# Fitting a minibinder to an EVE domain

Let's begin with the surface that the binder covered. It belonged to an EVE domain-containing protein from Chlorobiales, and it took in part of a helix, a stretch of strand and the neighbouring loops. Picture a tyrosine and a tryptophan with aspartates scattered around them.

Here is the target: MNFFLLKTEPDDYNIDALARDGETLWDGVENALALKHLRAVKKGDKCFIYHTGKEKRIVGLAEAVADASNEKDATCQLKFLEKFATPLSLAEMKNIDVFQAFELLRLPRLSVMPVPAAIVQEILKRVR

And here is the starting minibinder, 76 residues long: FNIEEVDPDLFEEAYEIMTREPPSLTAYRVGRRLGRALAEAAGMSPEEAAEEAYRNAKSERERILARLLLDYIRSQ

In silico complex, binder last:
Amino acid sequence: MNFFLLKTEPDDYNIDALARDGETLWDGVENALALKHLRAVKKGDKCFIYHTGKEKRIVGLAEAVADASNEKDATCQLKFLEKFATPLSLAEMKNIDVFQAFELLRLPRLSVMPVPAAIVQEILKRVR
Amino acid sequence: FNIEEVDPDLFEEAYEIMTREPPSLTAYRVGRRLGRALAEAAGMSPEEAAEEAYRNAKSERERILARLLLDYIRSQ
């Protein structure tokens, strides 16, 4: 089981909409590296939901209910798992050593990325 | 005004995407774009413009899309 982080503009689609819908199709990814990462998502993998724009914080968790499509325009069906009581902001992560190598900090325009196990544990410790 | 006449290409895109099931991120994004386009054309809020578009619908497709847009706007 692997973890990913997925970015969304909260004015377009946010964690509350995902919670209300229960499931959604994560589509519309265009960047080549983001698509490569999305195609790597397997059934049962977990996905952190990150709100971009003015919020800039990790807000919740979803689960892949099937393998991502292995096509040029990859998509993944996700179900809502959890809205975090204490979202973790980008500003907070920038001040914590373990996050310095995290692609979220290093590649600001990347919208889909894997999350290494050490970083997963640090996120979960802080958002719960 | 009429929802299709504001931007016929956006109307077709929005109809094809927003009527699909299950819901997707692209449906929410195109709904936002459509609501903004209607609001700007009408000089109204997005909700007011969608209500007017619903009342002025001349086809079943226009009525369906205006209803979906209203539902989206009101859910936010």

On the target, the helix supplied Ala17, Arg20 and Asp21, the strand Thr24, Leu25 and Trp26, and the loops Asp11, Asp12, Tyr13, Asp27 and Gly28. Every structure and effect you will meet was predicted by a model, and none was checked by experiment.

## Tyr28Gln

The first mutant replaced Tyr28, in the binder's second helix, with glutamine. The starting design could not be placed reliably on the target, so the tyrosine had no known partners. Computed binding went down, and tyrosine stayed. The mutant's placement was also uncertain, leaving no contacts to explain the drop.

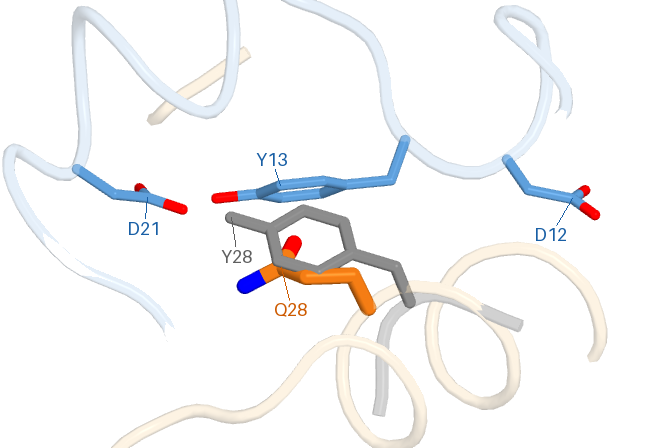
Tyr28Gln, with the old side chain in gray, the new one in orange, and target Asp12, Tyr13 and Asp21 in blue. In every panel, a dashed line is a polar contact in that particular model; the text goes by what most predictions agree on, which may be fewer bonds.

## Ser75Gln

Over in the binder's fourth helix, Ser75, likewise without known partners, became glutamine. Predicted binding was about the same, so serine remained. The longer, neutral side chain left the binder's position unresolved.

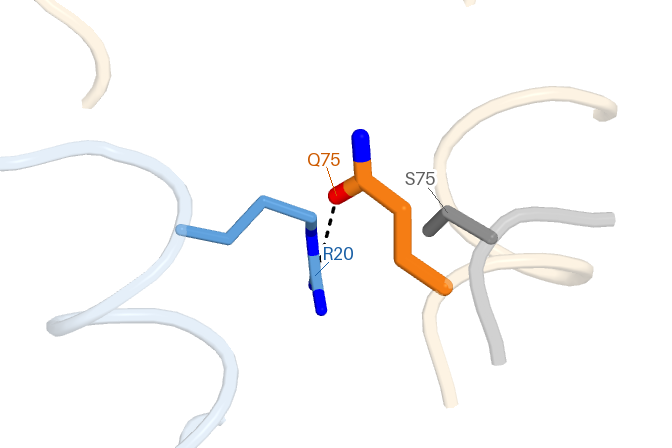
Ser75Gln beside target Arg20.

## Ser75Arg

The same serine then became arginine. This mutant was predicted to bind better and became the best design so far. Now the binder had a well-defined position, with Arg75 forming a salt bridge to target Asp21 and its backbone hydrogen-bonding to target Arg20. Since glutamine had made no difference, the positive charge probably mattered.

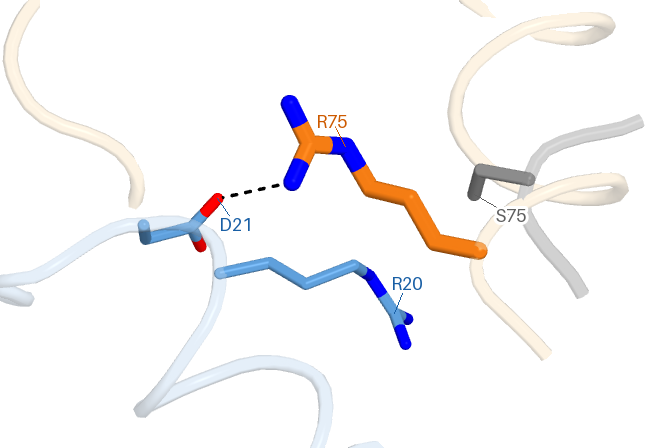
Ser75Arg with target Arg20 and Asp21.

## Gln76Asn

The binder's terminal Gln76, which only grazed target Pro10, Asp11, Asp12, Asn14 and Arg20, was shortened to asparagine. Computed binding hardly moved, and glutamine was retained. Asparagine hydrogen-bonded to target Asn14 and the backbone of Asp11 and Asp12, but at a chain end such bonds may simply have replaced bonds to water.

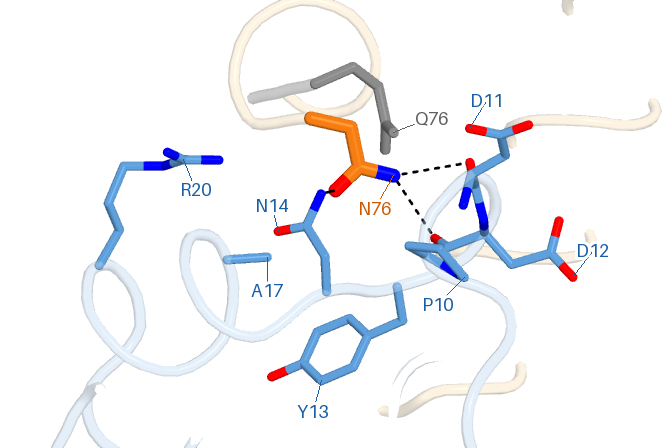
Gln76Asn near target Asp11, Asp12 and Asn14.

## Leu25Ala

Now consider the binder's Leu25, in the second helix, which was cut back to alanine. Its side chain had rested against target Tyr13 and Trp26, while its backbone hydrogen-bonded to target Asp27 and the backbone of target Leu25. The mutant was predicted to bind far worse and was discarded. It had no dependable placement, probably because a methyl group could not reach across the aromatic patch.

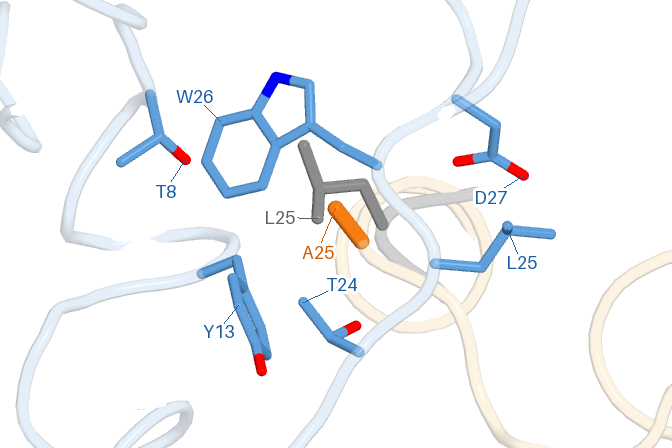
Leu25Ala with target Tyr13, Leu25, Trp26 and Asp27.

## Tyr28Trp

Binder Tyr28, which now lay against target Tyr13 and Ala17 and hydrogen-bonded to Asp21, became tryptophan. The mutation was predicted to impair binding and was dropped. The complex became uncertain, suggesting that a bulkier ring without the hydroxyl fitted poorly.

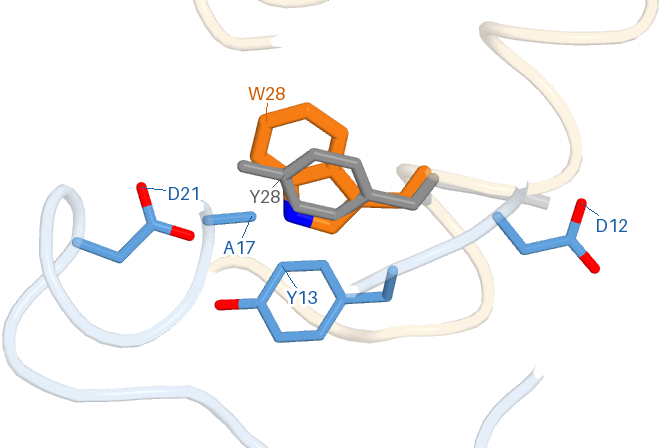
Tyr28Trp among target Tyr13, Ala17 and Asp21.

## Leu25Arg

Arginine next replaced binder Leu25, the residue resting on target Tyr13 and Trp26. The swap was predicted to be harmless, though no gain, so leucine stayed. Arginine preserved that packing and the backbone pairing with target Leu25, and hydrogen-bonded to target Thr24 and the backbone of Asp27. Elsewhere, binder Pro23 stopped packing against target Asp21, and binder Arg75 lost its bond to target Arg20. Arginine's long hydrocarbon stem plausibly supplied the reach that alanine lacked.

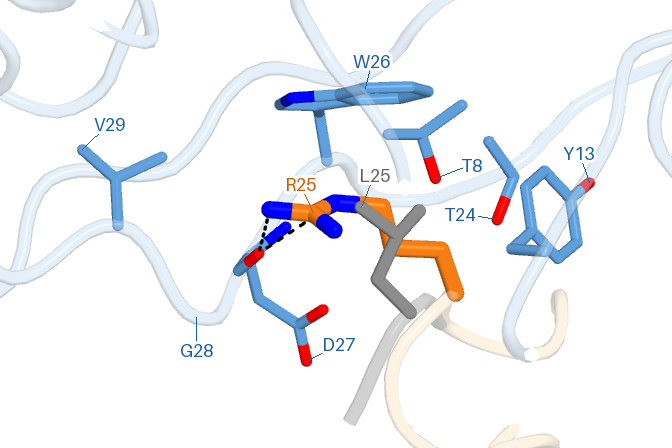
Leu25Arg with target Tyr13, Thr24, Trp26 and Asp27.

## Tyr28Ile

Isoleucine then took the place of binder Tyr28, next to target Tyr13, Ala17 and Asp21. This mutant was expected to be a weaker binder and was set aside. Its position could not be pinned down. Glutamine had offered polarity, tryptophan a ring and isoleucine a greasy surface, but the site apparently preferred tyrosine's ring and hydroxyl together.

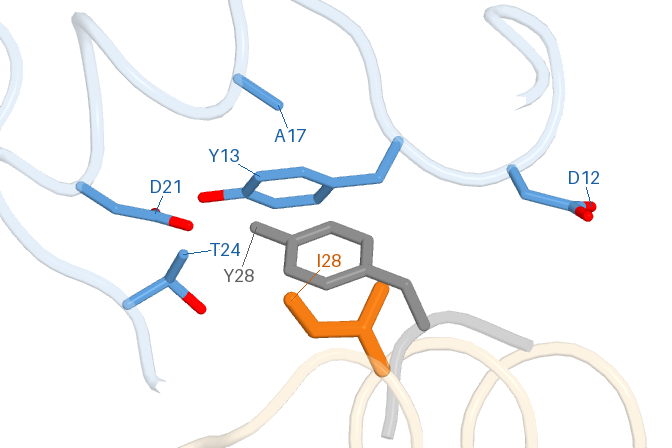
Tyr28Ile near target Tyr13, Ala17 and Asp21.

## Thr26Glu

Thr26, in the binder's second helix, hydrogen-bonded to target Asp27 through both backbone and side chain. With glutamate there, computed binding went down, and threonine was kept. No reliable complex emerged, and a likely reason was repulsion between the new carboxylate and that aspartate.

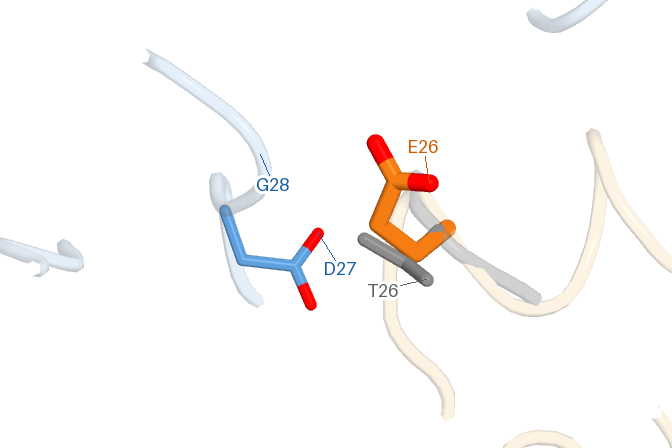
Thr26Glu beside target Asp27 and Gly28.

## Ser24Met

In the loop before that helix, binder Ser24 touched target Leu25 and hydrogen-bonded to Asp27. Changing it to methionine was predicted to be harmful, so serine remained. The binder no longer settled clearly anywhere, perhaps because methionine added bulk while removing the hydroxyl.

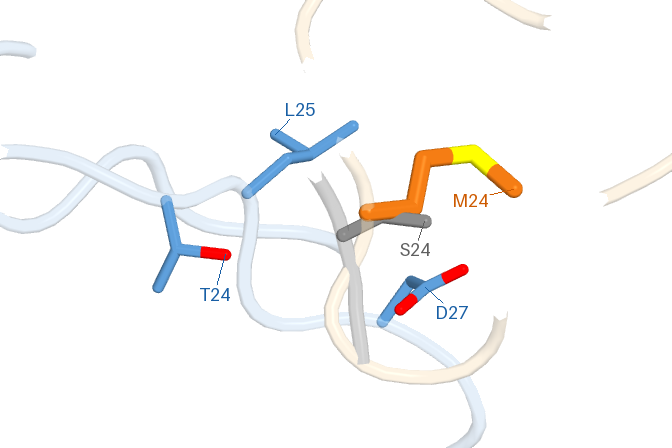
Ser24Met with target Thr24, Leu25 and Asp27.

## Pro23Lys

Next door, binder Pro23 became lysine. The proline had leaned on target Asp21, with its backbone bonded to target Thr24 and the backbone of target Leu25. The mutation was predicted to improve binding and was carried forward. Lysine kept those contacts. Binder Glu21 now packed against target Leu25 and binder Thr26 against target Asp27, while binder Ser24 lost its hydrogen bond to that aspartate. A freer loop, or positive charge near an acidic surface, may have helped.

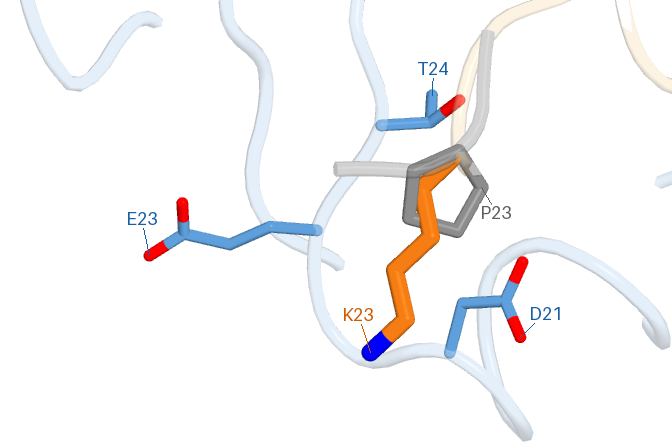
Pro23Lys near target Asp21, Glu23 and Thr24.

## Thr26Ser

Binder Thr26, now both packed against and bonded to target Asp27, became serine. The mutant was predicted to bind about as well and was not adopted. The hydrogen bonds survived, although the packing disappeared, as did the salt bridge from binder Arg75 to target Asp21. Recall the glutamate: a small side chain with a hydroxyl seemed to be what suited this spot.

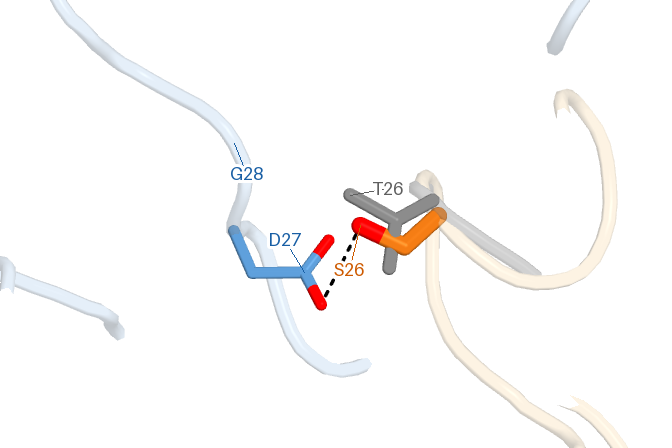
Thr26Ser with target Asp27 and Gly28.

## Arg29Lys

Further along the second helix, binder Arg29, which lay against target Asp12, became lysine. Computed binding held roughly level, and arginine stayed. Lysine made the same contact, so either long, positive side chain appeared adequate.

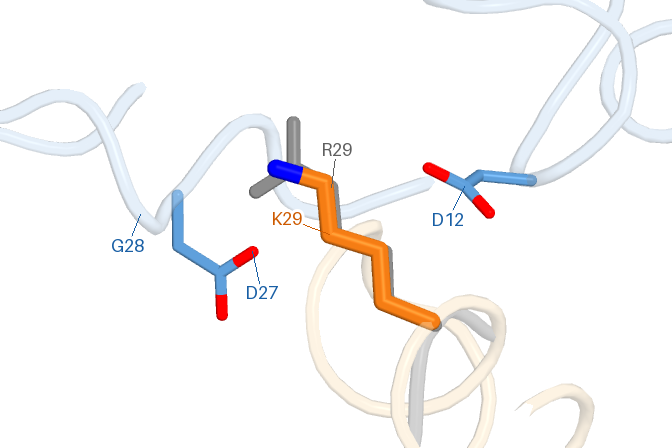
Arg29Lys with target Asp12, Asp27 and Gly28.

## Glu21Arg

Back in the loop, binder Glu21, in contact with target Leu25, became arginine. The charge reversal was predicted to be neutral and was not kept. Arginine formed a salt bridge with target Asp27, but binder Lys23 lost its packing against target Asp21, so gains and losses may have cancelled.

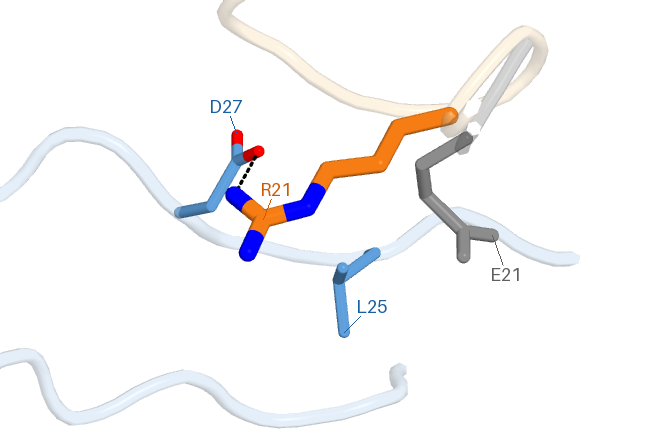
Glu21Arg beside target Leu25 and Asp27.

## Gly35Ala

Gly35, in the binder's second helix, had no lasting contact with the target. Its alanine mutant was expected to be a stronger binder and became the best design so far. Alanine had no lasting contact either, so the interface offered no explanation. It may have steadied the helix, as alanine often does in place of glycine.

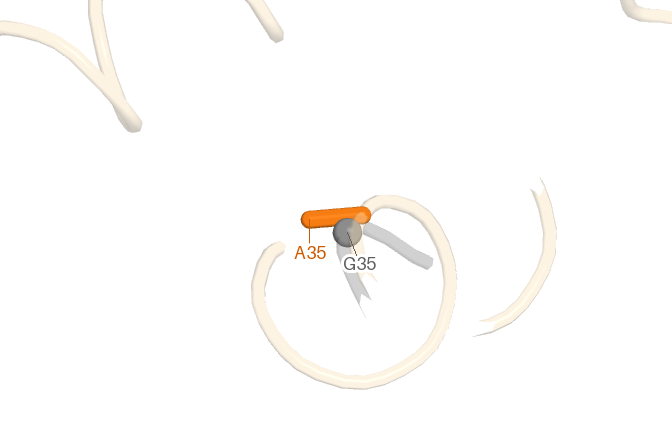
Gly35Ala, with no target residue near enough to draw.

## Gly31Ala

One turn earlier, binder Gly31, also without a regular target partner, became alanine. Predicted binding was essentially unchanged, and glycine remained. Alanine found no partner, while binder Arg75 came close to the like-charged target Arg20. That repulsion might have offset any benefit to the helix.

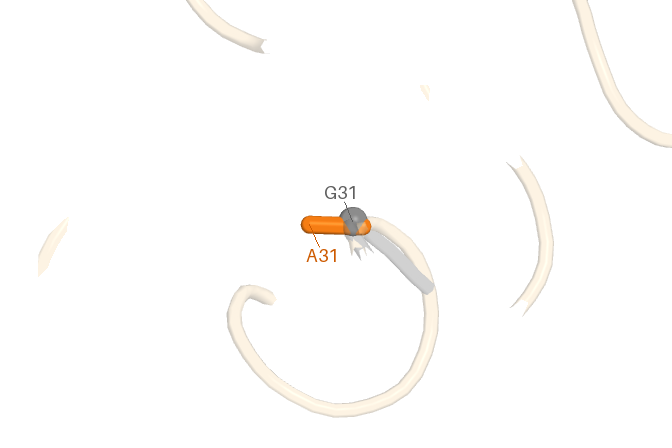
Gly31Ala, with no target residue within drawing range.

## Glu21Asn

Binder Glu21, still resting against target Leu25, became asparagine. The mutation was predicted to be helpful and was kept. Asparagine only brushed that leucine, but the binder's own Leu25 gained packing against target Thr24. Arginine had also removed the negative charge without a net gain, so perhaps the shorter side chain let this segment sit better.

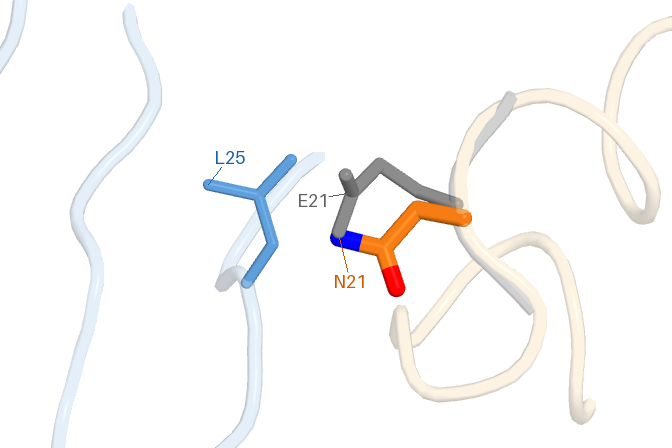
Glu21Asn beside target Leu25.

## Glu21Asn, Pro23Lys, Gly35Ala and Ser75Arg together

The best design overall carried these four mutations. It was predicted to bind far better than the start, with a confidently modelled interface.

Here is its sequence: FNIEEVDPDLFEEAYEIMTRNPKSLTAYRVGRRLARALAEAAGMSPEEAAEEAYRNAKSERERILARLLLDYIRRQ

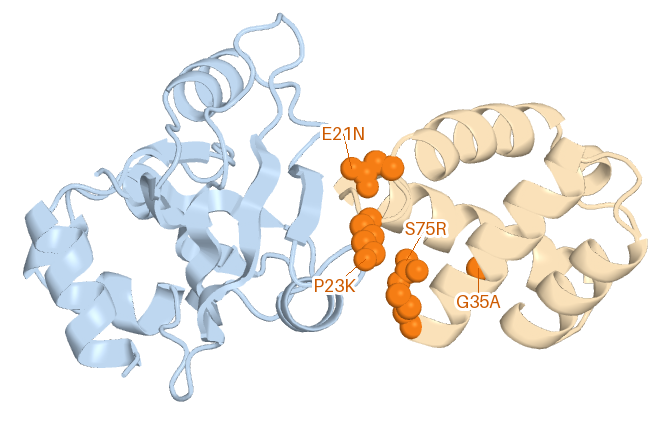
The whole final complex, with the target pale blue, the binder pale orange and the mutated side chains as orange spheres.

So what did this target want? The predictions favored an interface built around binder positions 23 to 26, whose backbone hydrogen-bonded to target Thr24, Leu25 and Asp27. Within that stretch, they favored lysine at 23, small hydroxyl side chains at 24 and 26, both bonded to target Asp27 in the final model, and a side chain at 25 long enough to cover target Tyr13 and Trp26. Position 28 did best with tyrosine, spanning target Tyr13, Ala17 and Asp21.

Around that core, positive binder residues met the target's acids. Arg75 paired with Asp21, arginine or lysine at 29 lay against Asp12, and Arg32, which was never varied, formed a salt bridge with Asp12 and also contacted Asp11. Asparagine at binder position 21 and alanine at 35 were favored despite little or no direct contact.

As for what to avoid in the binder, the predictions argued against shrinking Leu25 to alanine, replacing Tyr28, or putting a bulky residue at 24 or an acidic one at 26.